Designing an antibody Fv against ribosomal protein bL21

The binder covered a surface of strands and loops on the large ribosomal subunit protein bL21 from Natranaerobius thermophilus, where nonpolar side chains lay among charged ones. All structures and binding effects described here were computed, not measured.

Target sequence: MYAVIETGGKQYKVSEGDVLEIEKLSQETEEQVTFDKVLLVKDDENVKVGTPVLEEAQVEGTVLEHGKGEKVTVFKYKPKKNYRRKQGHRQPFSKVKIDKIKLNG

Starting binder: VH: EVQLVQSGAEVKKPGASVKVSCKASGYTGTNLVIHWVRQAPGQGLEWIGYILAKYGETTYRRKFQGRVTMTADTSTSTVYMELSSLRSEDTAVYYCARFTHVLGGSGSTHYWGQGTLVTVSS VL: DVQVTQSPSSLSASVGDRVTITCRSSQSVPEFFDFNLLSWYLHKPGKAPQLLIYEASRRASGVPDRFSGSGSGTDFTLTISSLQPEDFATYYCQQIGRTSATFGQGTKVEIK

Binder residues carry H: for the heavy chain or L: for the light chain, and target residues have no prefix. Numbering is sequential along each chain.

At the start, CDR-H2 met D36, K37 and P52, H:R98 formed a salt bridge with E55, and CDR-L1 covered V4, L40, V47 and V49. Each trial was made from, and compared with, the best design so far, called the parent sequence.

In trial 1, there was reason to expect that H:L32R/H:V33H made binding much weaker. In CDR-H1, H:L32 had only grazed E55, while H:V33 had packed against it and hydrogen-bonded to it through the backbone. Larger polar residues may have disturbed this fit, but no reliable pose emerged to show how.

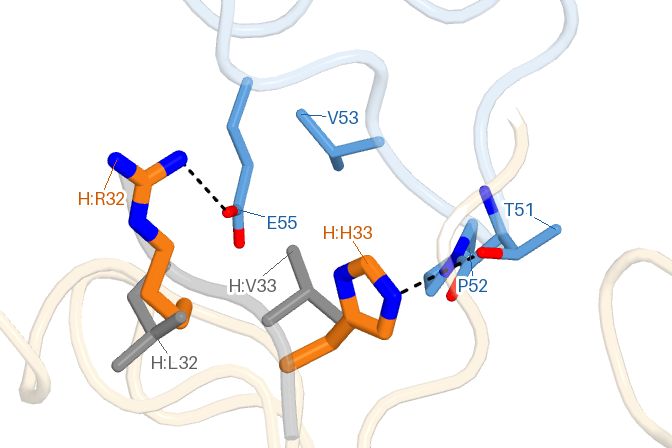
H:L32R/H:V33H near T51, P52, V53 and E55, with old side chains gray, new ones orange and target residues blue. Only one of the repeated predictions is pictured each time, with dashes for its possible hydrogen bonds; only those that persist from model to model count as bonds in the text.

Trial 2 introduced H:N31I/H:H101L; the binder was now predicted to bind less readily. H:N31 had hydrogen-bonded to the D36 backbone, which an isoleucine side chain cannot do, and H:H101 in CDR-H3 had rested on T51. The mutant could not be placed with confidence, leaving the cause uncertain.

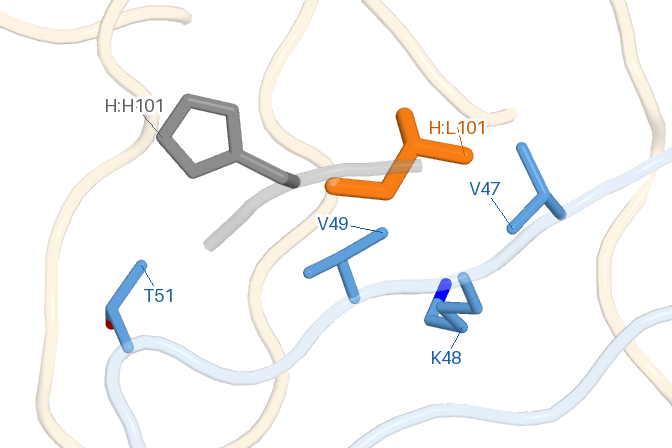
H:H101L beside V47, K48, V49 and T51.

In trial 3, H:N31Y/H:Y55R left predicted binding about as it was. H:Y31 gave up the D36 bond but packed against D36, V53 and E55 and bonded backbone to backbone with E55. In CDR-H2, H:R55 replaced a hydrogen bond to D36 and packing on K37 with a salt bridge to D36. These exchanges may have balanced.

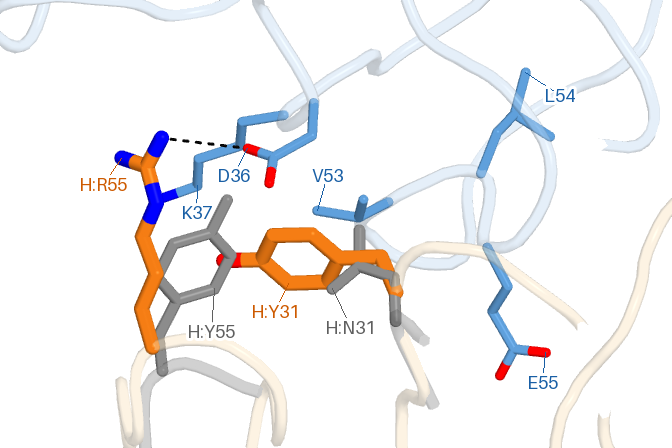
H:N31Y/H:Y55R with D36, K37, V53 and E55.

In trial 4, H:H101E/L:L37F was expected to make binding neither stronger nor weaker. H:E101 traded contact with T51 for packing and a backbone bond at V49, while L:F37 covered V49 as leucine had. Backbone bonds need no particular side chain, which may explain the tolerance for glutamate.

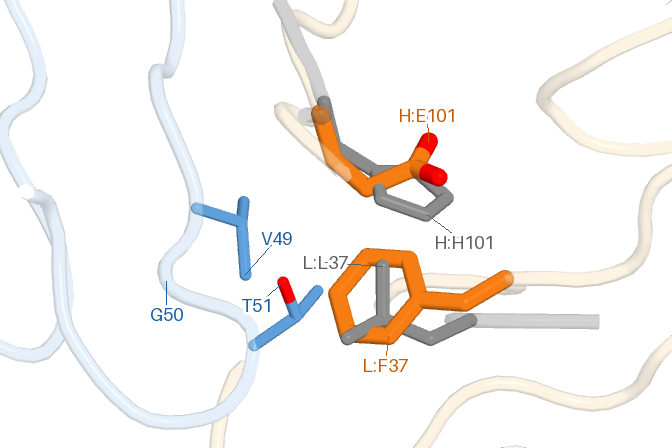
H:H101E/L:L37F around V49, G50 and T51.

Trial 5 brought in H:Y50M/H:Y55R; the modelled binder bound slightly less readily. H:M50 still lay against P52, and H:R55 again paired with D36. Aromatic rings stack well on proline, so methionine was perhaps a poorer partner, though it was not tested alone.

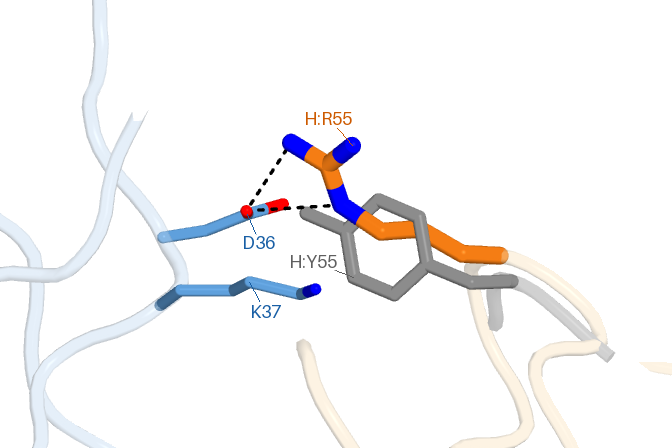
H:Y55R next to D36 and K37.

In trial 6, H:G104T/L:R98W strengthened predicted binding, and this became the parent sequence. In CDR-L3, arginine's hydrogen bond to Q11 gave way to tryptophan packing against L39, V49 and P52. H:T104 only brushed K48, as glycine had brushed E45 and N46. The broad ring plausibly suited that nonpolar patch, but the gain belonged to the pair.

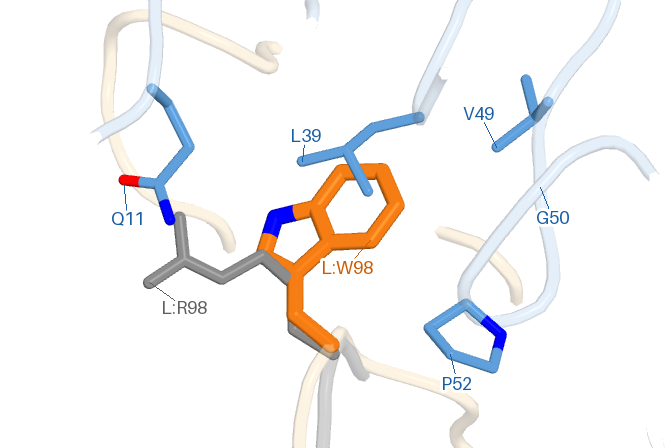
L:R98W among Q11, L39, V49, G50 and P52.

In trial 7, there was reason to expect that H:V102L/L:P30L made binding stronger, and both were carried forward. Neither old residue had held a steady contact; H:L102 now merely grazed K48, and L:L30 stayed clear. However, H:V33 gained packing on P52, H:L103 on L54 and H:T104 on N104, suggesting an indirect effect through loop shape.

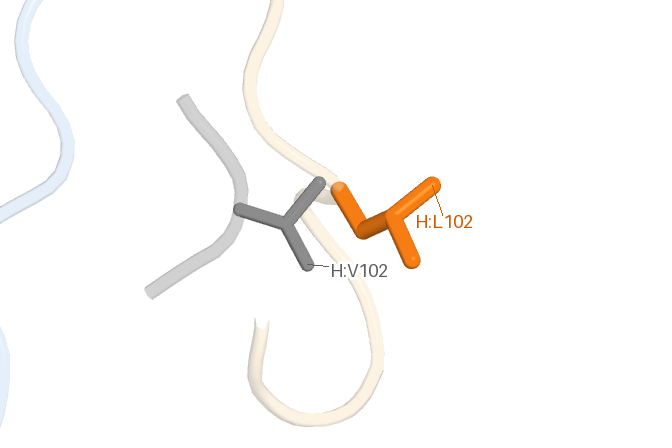
H:V102L, with no target residue close enough to draw.

Trial 8 introduced H:I34L/L:V29K; the binder was predicted to bind much as before. Neither position, in CDR-H1 and CDR-L1 respectively, engaged the target before or after. New hydrogen bonds elsewhere, to E55 and V47, may have offset the packing that H:L103 lost.

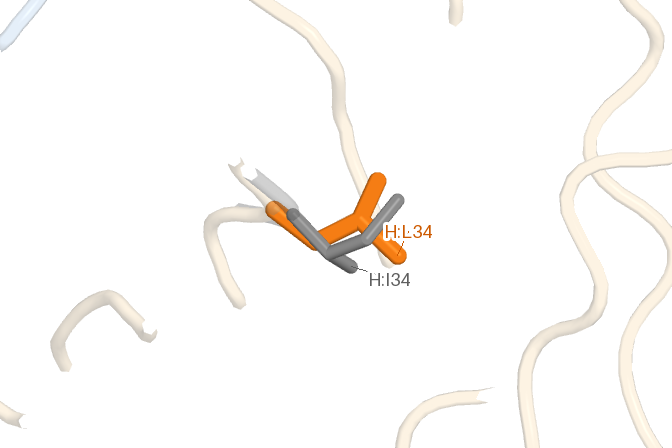
H:I34L, with no target residue in drawing range.

In trial 9, H:H101N/H:S106D/L:E31N/L:I96L left computed binding essentially unchanged. Histidine at H:101 had by now acquired a hydrogen bond to the V49 backbone, and asparagine preserved it. L:L96 likewise kept isoleucine's packing on T51, while the other positions remained off the interface.

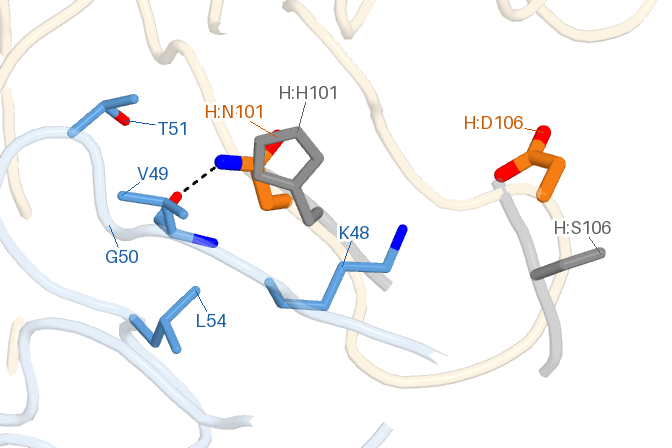
H:H101N/H:S106D with K48, V49, T51 and L54.

In trial 10, H:I34L/H:H101N was expected to make binding neither tighter nor looser. Asparagine again bonded to the V49 backbone, its amide apparently standing in for histidine's ring nitrogen, and H:L34 made no lasting contact. The parent sequence remained that of trial 7.

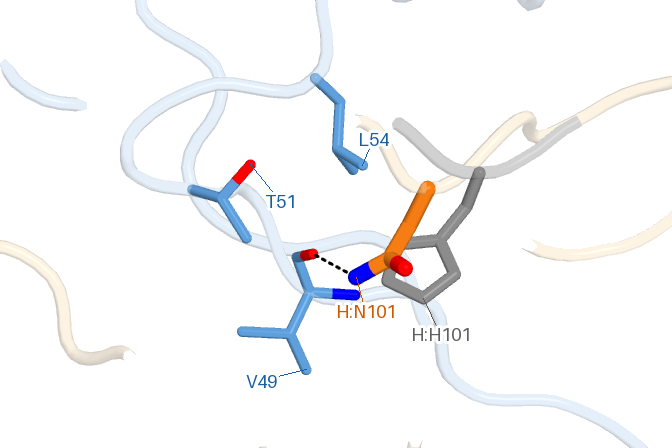
H:H101N near V49, T51 and L54.

Trial 11 brought in H:L52M/L:W98H; the modelled binder bound less readily. L:W98 had packed against L39, L40 and P52 and bonded to the backbone of L39, G50 and P52. The smaller histidine kept only the L39 packing and bonded to E6. H:M52 added K37 and P52 to leucine's contact with V53, but H:L103 lost packing, so the cost could not be traced to one site.

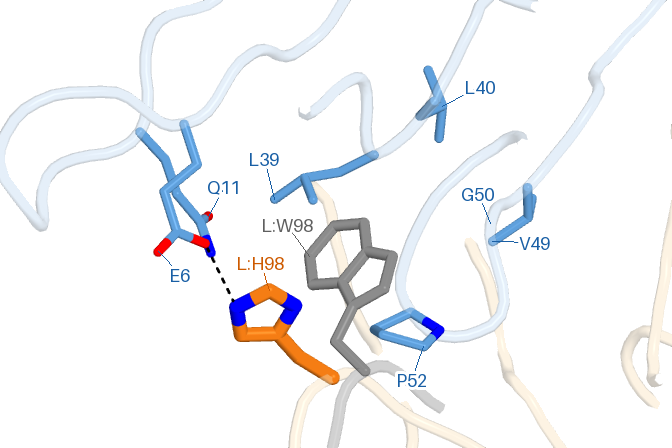
L:W98H with E6, L39, L40, G50 and P52.

In trial 12, H:L102V/L:W98R left predicted binding about as it was. H:V102 skimmed V47 instead of K48, and L:R98 only skimmed Q11, L39 and P52. The pose shifted and H:H101 gained packing on V49 and G50, perhaps compensating for the lost tryptophan contacts.

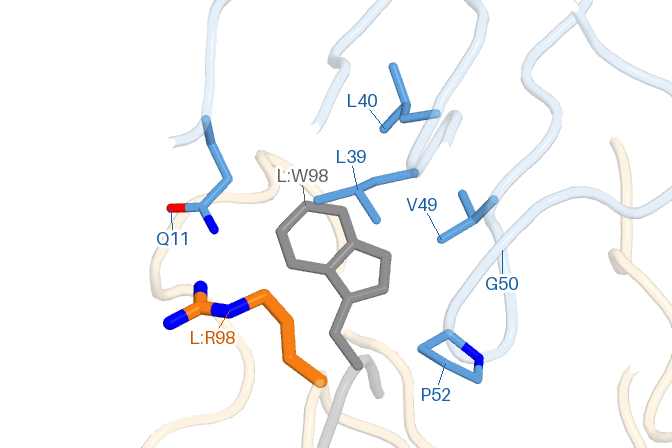
L:W98R with Q11, L39, L40 and P52.

In trial 13, there was reason to expect that H:Y55K/H:T104L made binding weaker. Lysine lost tyrosine's hold on D36 and K37 and, unlike arginine earlier, formed no salt bridge. H:L104 left N104 and barely reached N46 and K48. Either loss could have contributed.

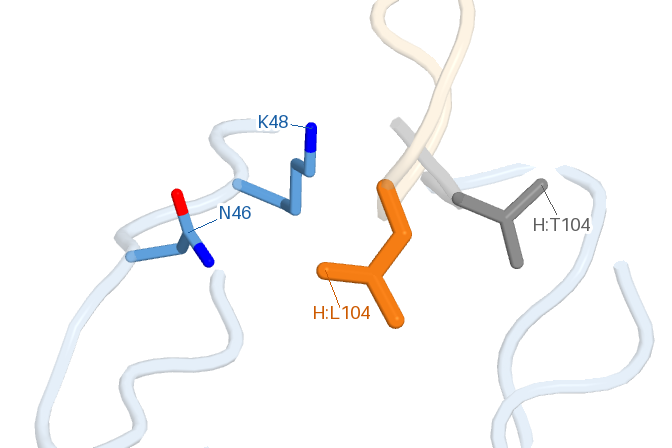
H:T104L near N46 and K48, with the old binder laid onto the new pose.

Trial 14 introduced H:G107S/L:W98R; the binder was predicted to bind about as readily as before. Serine dropped glycine's faint contact with K48, and arginine again surrendered tryptophan's packing and backbone bonds. The CDR-L1 phenylalanines rearranged over V4 and V49, but the contacts did not clearly explain the tolerance.

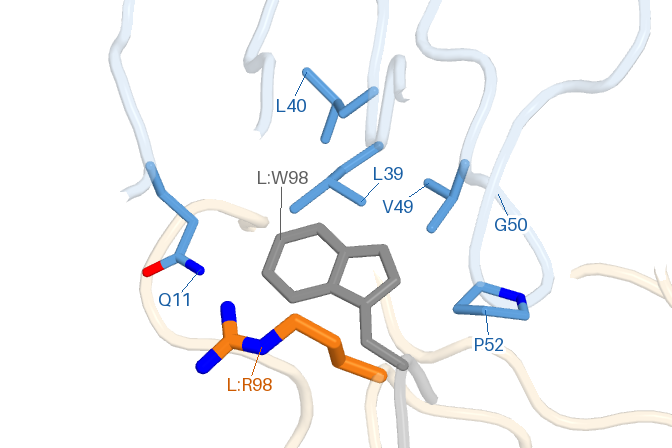
L:W98R beside Q11, L39, V49 and P52.

In trial 15, H:H101N/H:G107S/L:V29K/L:E31N strengthened predicted binding and gave the new parent sequence. H:N101 kept the V49 backbone bond, and the other new residues had no steady contact. Elsewhere, L:E55 formed a salt bridge with K48 and H:L52 packed against K37. Each mutation had appeared in a neutral trial, so the benefit seemed to depend on the combination.

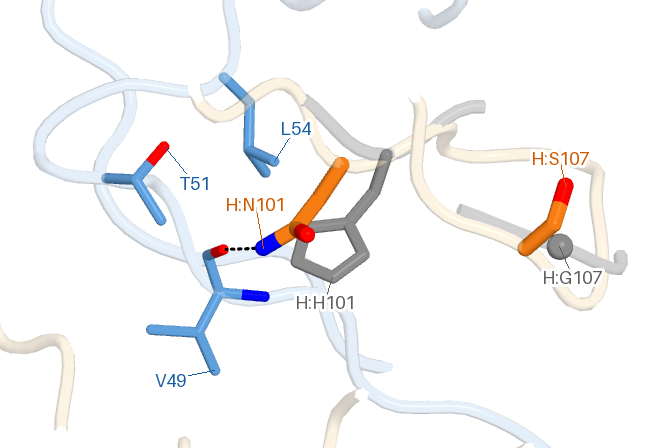
H:H101N/H:G107S with V49, T51 and L54.

In trial 16, H:T104G/L:W98R was expected to make binding neither stronger nor weaker. Glycine grazed N104 as threonine had, and L:R98 exchanged tryptophan's broad packing for a salt bridge with E6. Undoing trial 6 thus cost little in this background, possibly because charge pairing substituted for burial.

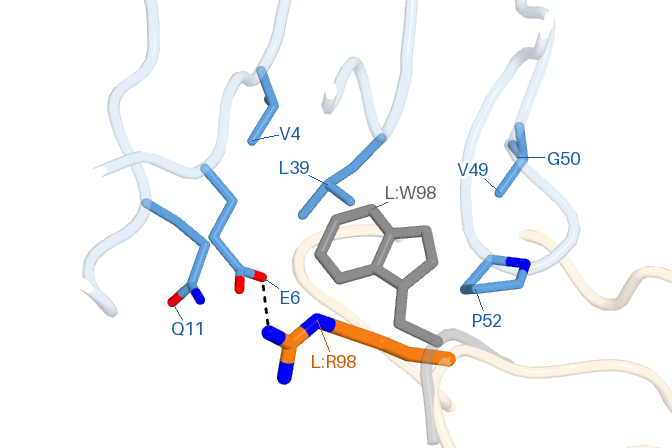
L:W98R among E6, Q11, L39, V49 and P52.

Trial 17 brought in H:Y50L/H:E57W/H:R98K/H:L102Q; the modelled binder bound far less readily. H:W57 lost the salt bridge to K37 and scarcely reached P52, although it removed a like charge near E6. H:L50 still touched P52, H:K98 still paired with E55, and H:Q102 stayed peripheral. The lost bridge and the missing ring at H:50 were plausible causes, but neither was isolated.

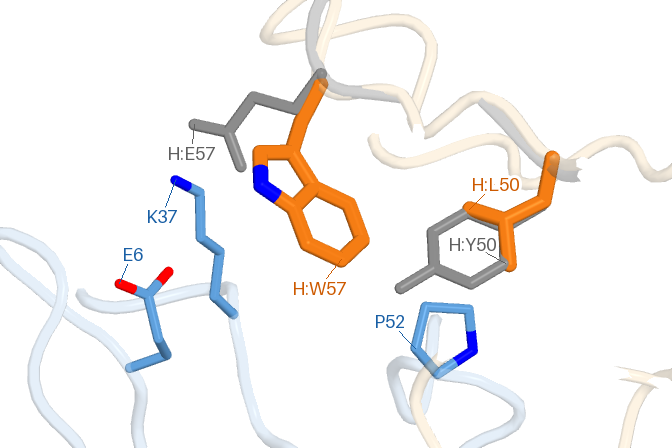
H:Y50L/H:E57W with E6, K37 and P52.

In trial 18, L:L37V/L:R58N left computed binding much the same. Valine kept the V49 contact and added T51, while position L:58 in CDR-L2 stayed off the target. With leucine, phenylalanine and valine all tolerated, L:37 appeared to accept nonpolar residues of varied size.

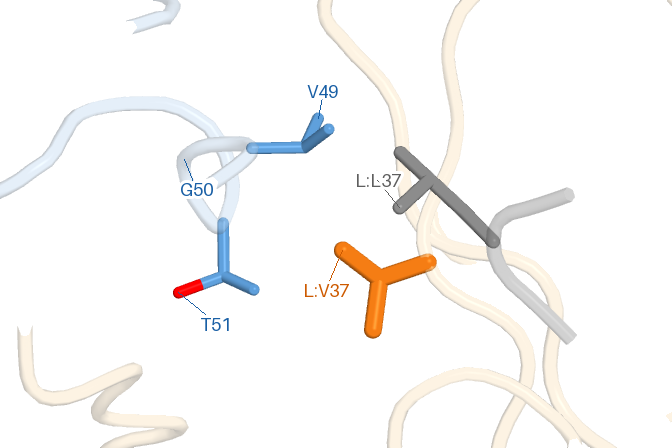
L:L37V beside V49, G50 and T51.

In trial 19, there was reason to expect that H:L103V/L:Y54W made little difference to binding. H:L103 had packed against the target's K48, L54, E56, A57 and L103, whereas the shorter valine barely reached E56. Framework position L:54 made no steady contact either way. The contacts did not explain why so much packing was dispensable.

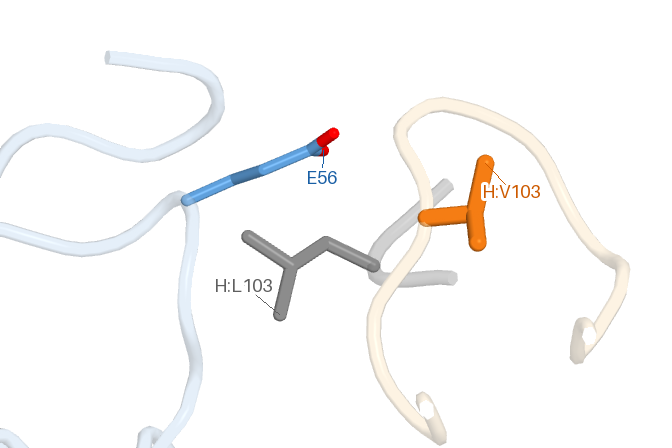
H:L103V near E56, with the old binder laid onto the new pose.

The best design was that of trial 15, carrying H:H101N/H:V102L/H:G104T/H:G107S and L:V29K/L:P30L/L:E31N/L:R98W. It was predicted to bind far better than the start, with moderate confidence in the modelled interface.

Final binder: VH: EVQLVQSGAEVKKPGASVKVSCKASGYTGTNLVIHWVRQAPGQGLEWIGYILAKYGETTYRRKFQGRVTMTADTSTSTVYMELSSLRSEDTAVYYCARFTNLLTGSSSTHYWGQGTLVTVSS VL: DVQVTQSPSSLSASVGDRVTITCRSSQSKLNFFDFNLLSWYLHKPGKAPQLLIYEASRRASGVPDRFSGSGSGTDFTLTISSLQPEDFATYYCQQIGWTSATFGQGTKVEIK

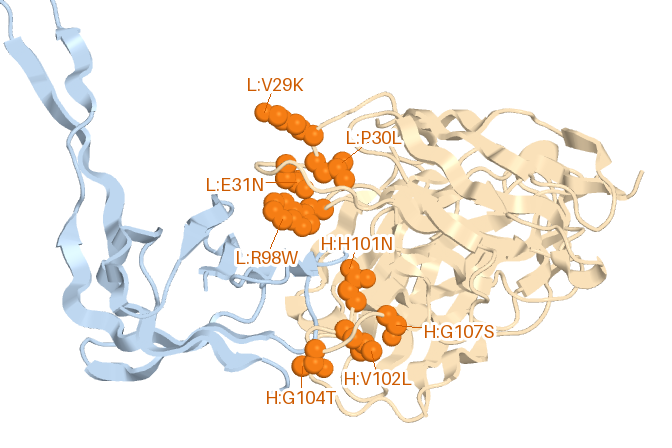
The whole final complex, with the target pale blue, the binder pale orange and side chains that differ from the start as orange spheres.

For this target, the predictions favored complementary charges: H:K54 at D36, H:E57 at K37, H:R98 at E55 and L:E55 at K48. They favored tyrosine at H:50 against P52, a residue able to bond with D36 at H:55, and polar side chains at H:31, H:35 and H:101 to meet exposed backbone. Nonpolar residues at L:33, L:35, L:37 and L:96 covered V4, L40, V47, V49 and T51. L:W98 and H:L103 packed widely, although designs with arginine and valine, respectively, fared about as well.

The changes to avoid, each seen only alongside others, were bulky polar residues at H:32 and H:33, aliphatic residues at H:31 and H:101 together, histidine at L:98, and loss of the CDR-H2 contacts with D36 and K37. Predicted gains came from combined changes in CDR-H3 and the light-chain loops, often at positions that hardly touched the target.